The target was a PDZ domain-containing protein from Chelicerata.

Target sequence, possibly one domain of the protein: MEQVTRVRLVQFQKNTDEPMGITLKLDEDGRCIVARIMHGGMIHRQATLHVGDEIREINGISVANQTVESLQRMLRDARGSVTFKIVPSYRSAPPPCEYFRINPPPVLERLV

Starting nanobody, numbered sequentially like the target: EVQLVESGGGLVQAGGSLRLSCVASGITISGDILAWYRQPPGNERDWVATIFDDDTYYADSVKGRFTVSRDNAKNTLYLQMNSLEPEDTATYYCWDFEEEIWGQGTLVTVSS

The two are predicted to dock like this:
């Protein structure tokens, strides 16, 4: 099945030790998904990513076959202009997350 | 009704230690992204530390002296503050990124 996927390049500036303010998870298909965005964090303030966006590359490096922990280390060390290649969720205002905190799924989600 | 209540603040001499608590009610904080902020007298609110599961981040000014932790059974977020300096004087607030609520704050005064 051929997929016509529109990708975007987005940049943000990472100039402090503060976390970027997002969490990443792998979905059922192994795609790297922005799961949460922290209010007031770097990403939120710069409006560069949104919940549901799929990250394909970080600074030109493919995320394929990488663990979320490996991506976390890459992003923790990054400074200056960080470029993401993403597949947007196409919603510019993501819906409020429904919190299913009672017996949450065992999803390996990492703060970056 | 969701509340975060900070406690444990007080007057302490430089070099001393203090442990702050933030007790949540109306929600279970396990699985949430939580943070400590502080507001020095007459200044803006500054980020101090963030915790999500085992992921922790600290501002440069507190790194090595402060430790953020949580006790999910007590629904409580902690901030252990060691080697306190007069510059740590502030009202300390906890923040839950999922609920987007602040606590009422607890005052820490560090005297030289």

All structures and binding effects here were computed rather than measured, and would need confirming by experiment.

## Mutant 1

As I read the prediction, T to I at position 28 with W to R at position 95 was a gain for binding. Position 28, in CDR1, had no steady target contact either way. In CDR3, W95 had none either, but R95 hydrogen-bonded to the backbone of target H39, and binder E100 gained a bond to the same residue. Anchoring that loop probably helped, though neither edit was tested alone. Both entered the current lead.

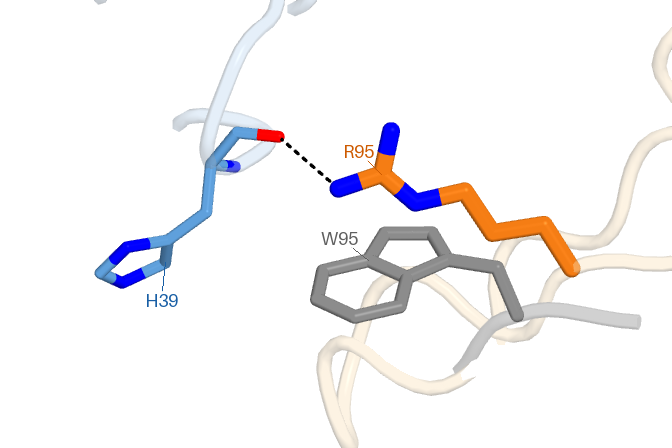
W to R at position 95 beside target H39, with the old side chain gray, the new one orange and the target blue. Throughout, dashed lines are the polar contacts of just the one model drawn; the discussion ignores those that don't recur across predictions.

## Mutant 2

I to W at position 33, F to E at position 52 and Y to D at position 57 were together predicted to be far worse than the current lead. In CDR2, F52 had packed against target T23, R36, E109 and L111. E52 formed a salt bridge with target R36 but sat near the like charge of target E109. D57 paired with target R76 while losing target P19 and L111. In CDR1, W33 added contact with target I22. Salt bridges seemed a poor substitute for aromatic packing.

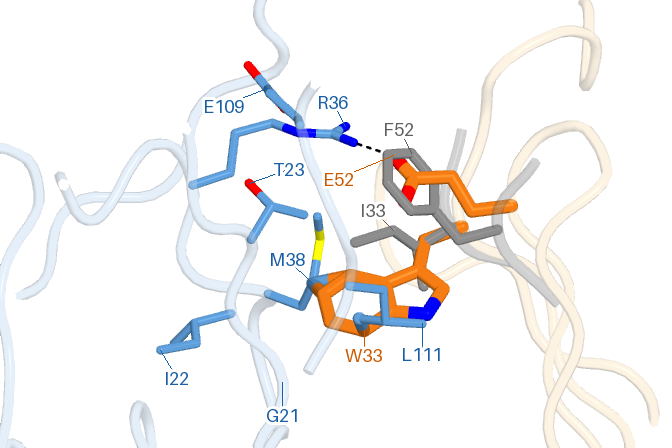
I to W at position 33 and F to E at position 52, with target I22, T23, R36, M38, E109 and L111.

## Mutant 3

For T to L at position 50 with Y to N at position 57, the predicted binding outlook was negative. In CDR2, L50 left target P19 for target M38 and L111. The shorter N57 kept target P19 and R76 but lost both its packing and its hydrogen bond with target L111, a plausible cost. Binder D55 switched its salt bridge from target R110 to R76.

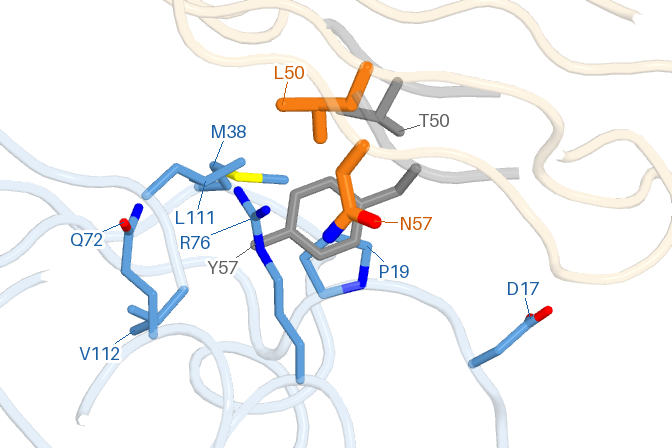
T to L at position 50 and Y to N at position 57, with target P19, M38, R76 and L111.

## Mutant 4

I to M at position 33 with D to L at position 55 was predicted to be strongly detrimental. No reliable bound arrangement emerged, leaving the cause uncertain. D55, in CDR2, had made a salt bridge with target R110 and hydrogen bonds to target Q72 and the L111 backbone, none of which a leucine side chain could supply.

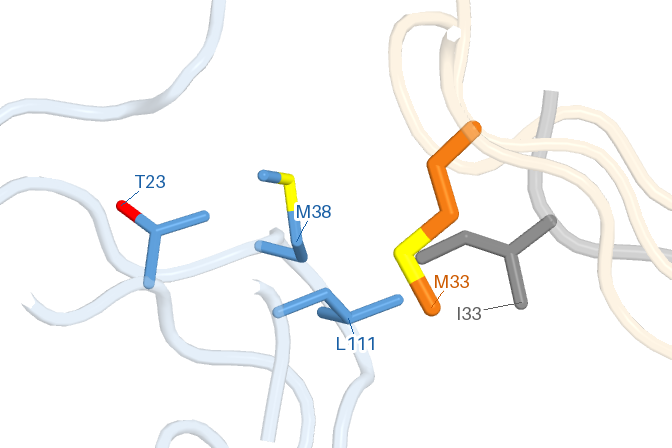
I to M at position 33, with target T23, M38 and L111.

## Mutant 5

Carrying I to M at position 33, Y to Q at position 57 and F to I at position 97, the binder was expected to attach less firmly. M33 kept target M38 and L111 and added target G21. Q57 preserved the backbone bond to target L111 but not the packing against it. In CDR3, I97 lost target M38 and only grazed target H39. Reduced aromatic packing was a likely cause.

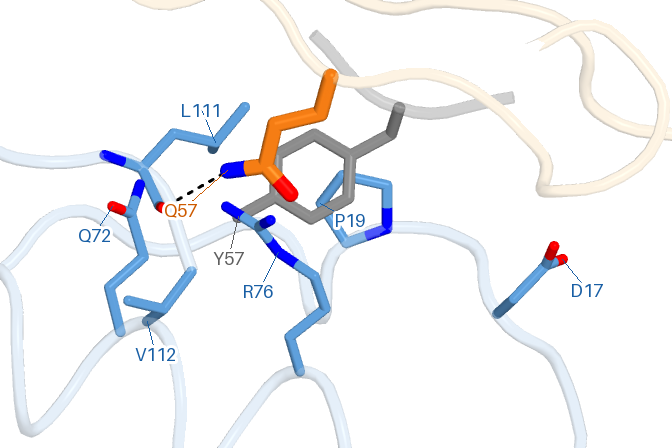
Y to Q at position 57, with target P19, R76 and L111.

## Mutant 6

In my reading, F to M at position 97 with E to M at position 100 was a predicted non-event for binding. M97 still lay against target M38, and M100 against target H39, though without the hydrogen bond. Neither that bond nor a ring at position 97 appeared essential. The current lead stayed.

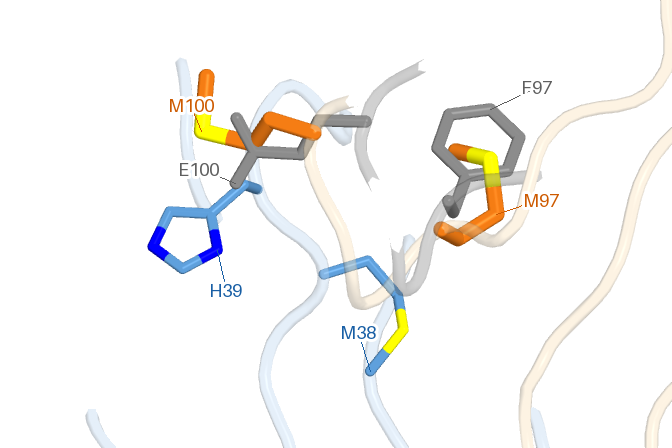
F to M at position 97 and E to M at position 100, with target M38 and H39.

## Mutant 7

T to K at position 50, D to E at position 55 and Y to V at position 57 came out far below the current lead in predicted binding. The complex could not be modelled with confidence. Putting a charge where T50 had met the nonpolar target P19 may have hurt, as may losing the Y57 ring.

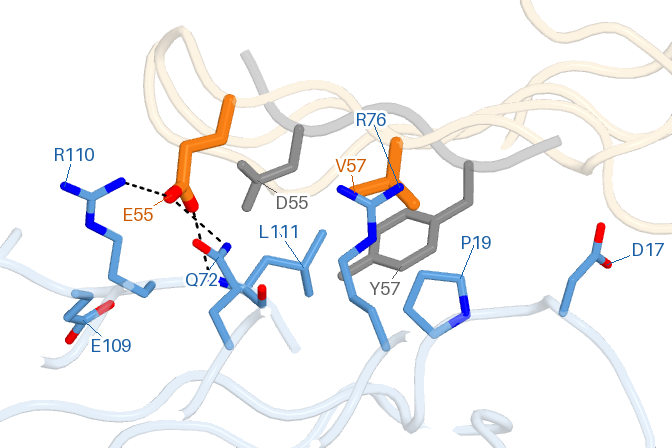
D to E at position 55 and Y to V at position 57, with target P19, Q72, R76, R110 and L111.

## Mutant 8

With D to L at position 32 and F to R at position 52, the computed outlook was strongly negative. D32, in CDR1, had only brushed target R36, whereas F52 had packed against it. An arginine there might repel target R36, but without a dependable model of the complex this remained a guess.

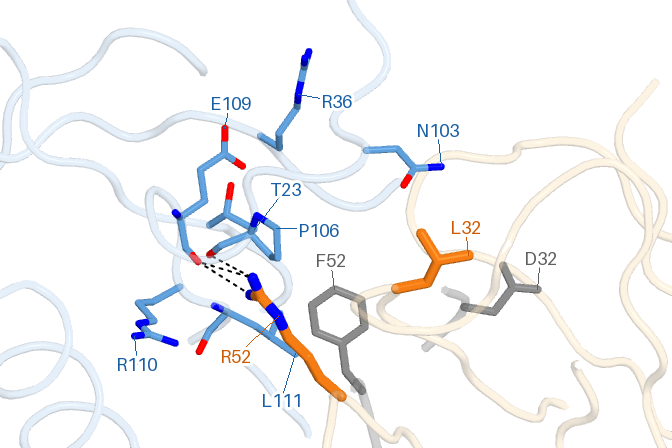
D to L at position 32 and F to R at position 52, with target T23, R36, E109 and L111.

## Mutant 9

F to Y at position 52 with F to Y at position 97 received a predicted verdict of detrimental. Y52 kept most of its packing and added hydrogen bonds to target R36 and E109, while Y97 stayed on target M38. Binder G31 lost its backbone bond to target R36. The contacts did not clearly explain the loss; perhaps the new hydroxyls cost more to strip of water than they returned.

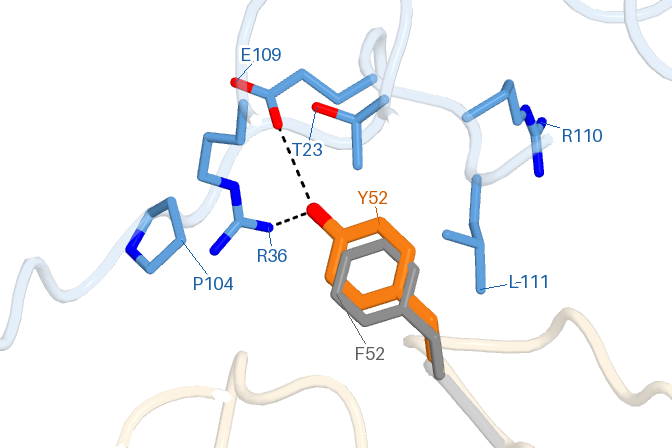
F to Y at position 52, with target T23, R36, E109 and L111.

## Mutant 10

With G to Y at position 31, I to L at position 33 and T to S at position 56, the binder was modelled to hold less firmly. In CDR1, Y31 reached target P104 and P105 but lost the backbone bond to target R36, while L33 kept the same partners. In CDR2, S56 lost a backbone bond to target R76. The binder shifted, possibly to make room for the tyrosine.

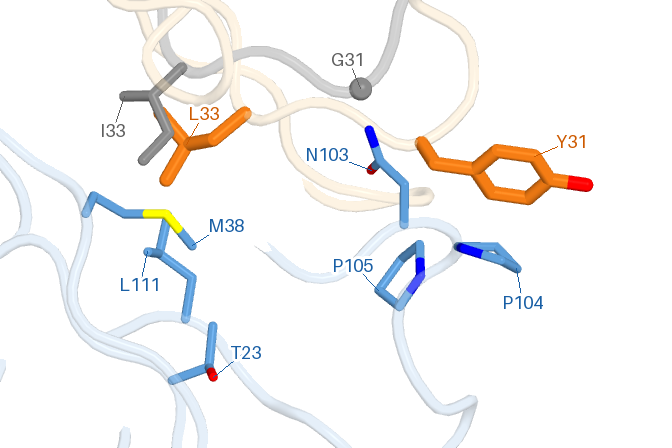
G to Y at position 31 and I to L at position 33, with target M38, P104, P105 and L111.

## Mutant 11

I read F to Q at position 52, Y to F at position 57 and F to L at position 97 as a large predicted loss. Q52 bonded to the backbone of target E109 and L111 but left target T23 and R36. F57 kept its packing but, lacking a hydroxyl, lost the bond to target L111. L97 stayed on target M38. Again, new polar contacts did not seem to replace the F52 ring.

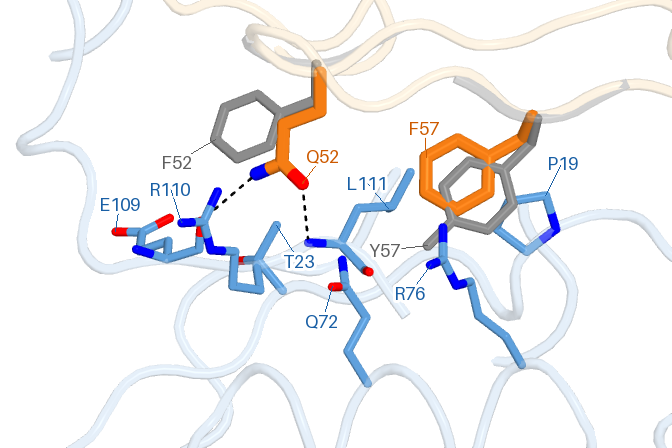
F to Q at position 52 and Y to F at position 57, with the old binder laid onto the new pose, near target P19, T23, R76, E109 and L111.

## Mutant 12

G to Q at position 31 with R to Q at position 95 was computed to be far worse than the current lead. No trustworthy placement was found. The edits may have disturbed two anchors, from binder G31 to target R36 and from binder R95 to target H39.

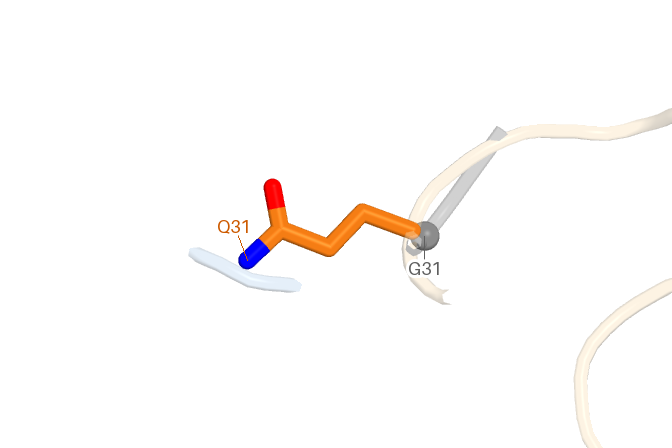
G to Q at position 31, with no target residue close enough to be drawn.

## Mutant 13

For I to S at position 33, T to I at position 50 and D to Q at position 55, the predicted outlook was positive. The binder shifted. S33 kept target M38 but released target L111, I50 stayed on target P19, and Q55 traded its salt bridge and hydrogen bonds for packing on target L108. Binder F52 gained target M38, and framework W47 gained a hydrogen bond to target D17. The new seating may have mattered more than any one side chain. All three edits joined the current lead.

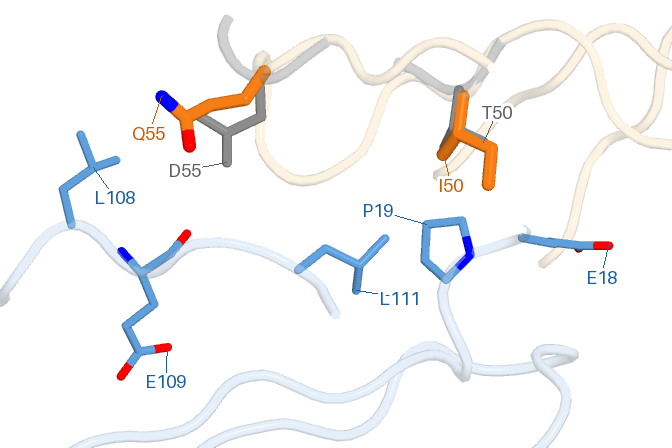
T to I at position 50 and D to Q at position 55, with the old binder laid onto the new pose, near target P19, L108 and L111.

## Mutant 14

D to P at position 53 with Y to T at position 57 was judged strongly detrimental to predicted binding. In CDR2, P53 lost a salt bridge with target R36, although binder D54 took it over. Y57 had packed on target R110 and L111 and bonded to the latter's backbone, whereas T57 only skimmed target P19 and L111. The missing ring was a likely cause, though proline may also have strained the loop.

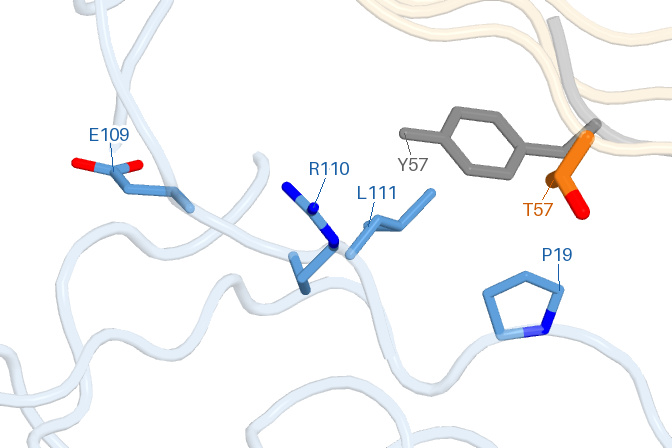
Y to T at position 57, with target P19, R110 and L111.

## Mutant 15

Carrying I to T at position 50 and Y to I at position 58, the binder was expected to attach about as firmly as the current lead. T50 lost target P19, but binder Y57 picked it up. In CDR2, I58 made a backbone bond to target R76, which Y58 had scarcely reached. These changes may have offset each other, and neither edit was kept.

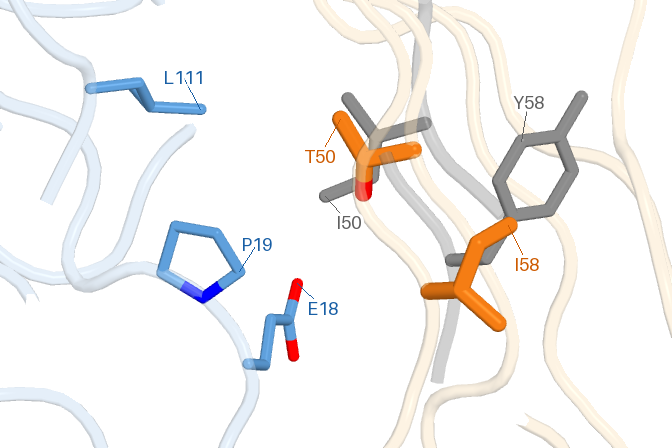
I to T at position 50 and Y to I at position 58, with target E18, P19 and L111.

## Mutant 16

To my eye, F to A at position 52, Q to K at position 55 and R to L at position 95 amounted to a large predicted loss. No convincing complex emerged. The edits removed the central ring, replaced the residue touching target L108, and took away the arginine now bonded to the backbone of target G40. Their effects could not be separated.

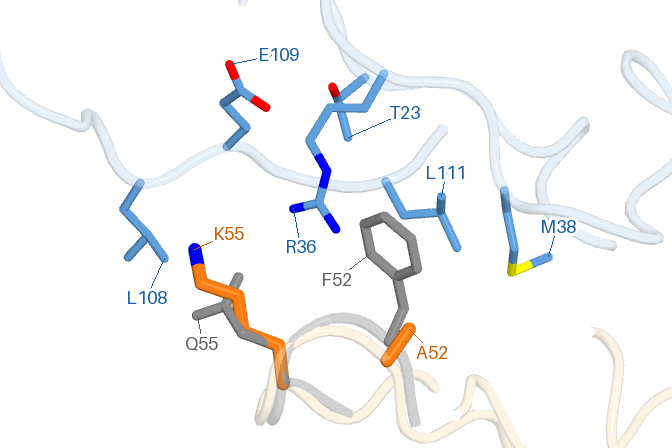
F to A at position 52 and Q to K at position 55, with the variant laid onto the earlier pose, near target T23, R36, M38, L108 and L111.

## Mutant 17

I to T at position 50, Q to D at position 55 and F to L at position 97 were predicted to fall far short of the current lead. T50 and D55 made no lasting target contacts, and L97 kept target M38 but lost target G40. The binder shifted, losing the bonds from its W47 to target D17 and its R95 to target G40. T50 had been tolerated in mutant 15, so suspicion fell on the other two edits or the combination.

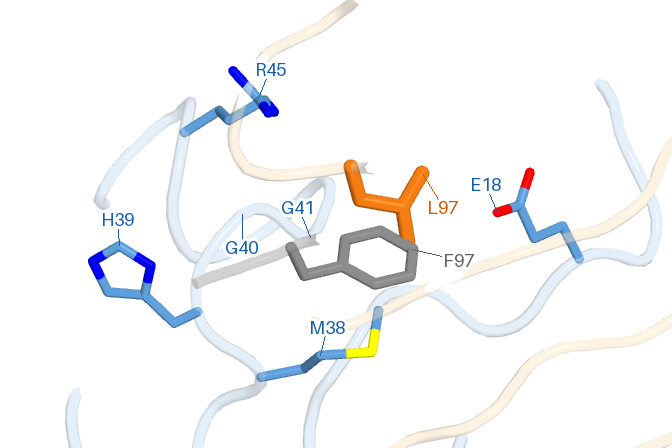
F to L at position 97, with target M38, H39 and G40.

## The best design and what the predictions favored

Mutant 13 was the best design, with I28, S33, I50, Q55 and R95 as its changes from the start. It was predicted to bind far better than the starting nanobody, with moderate confidence in the modelled interface.

Final sequence: EVQLVESGGGLVQAGGSLRLSCVASGIIISGDSLAWYRQPPGNERDWVAIIFDDQTYYADSVKGRFTVSRDNAKNTLYLQMNSLEPEDTATYYCRDFEEEIWGQGTLVTVSS

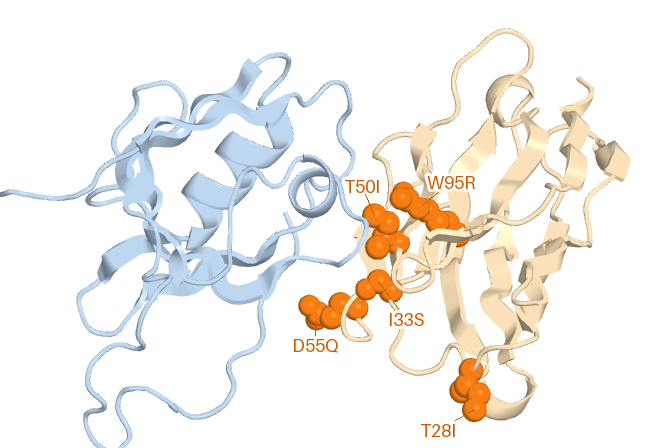
The final complex, with the target pale blue, the binder pale orange and side chains that differ from the start as orange spheres.

The predictions favored two aromatic residues in CDR2: F52 against target T23, R36, M38 and L111, and Y57 packing on target R110 and L111 while bonding to the L111 backbone. Every mutant replacing either fared worse, though always alongside other edits.

In CDR3, they favored R95 bonding to the backbone of the target's H39–G40 loop, and a nonpolar residue at position 97 on target M38. Phenylalanine or methionine served there, while leucine, isoleucine and tyrosine appeared only in losing combinations. Binder D53 supplied an acidic partner for target R36, and framework W47 covered target D17 to P19. Small S33 and neutral Q55 suited the final seating, while positions 50, 58 and 100 showed some tolerance.

The main things to avoid, on these predictions, were trading aromatic packing for salt bridges or extra hydrogen bonds, removing R95, and replacing binder G31 with a larger residue.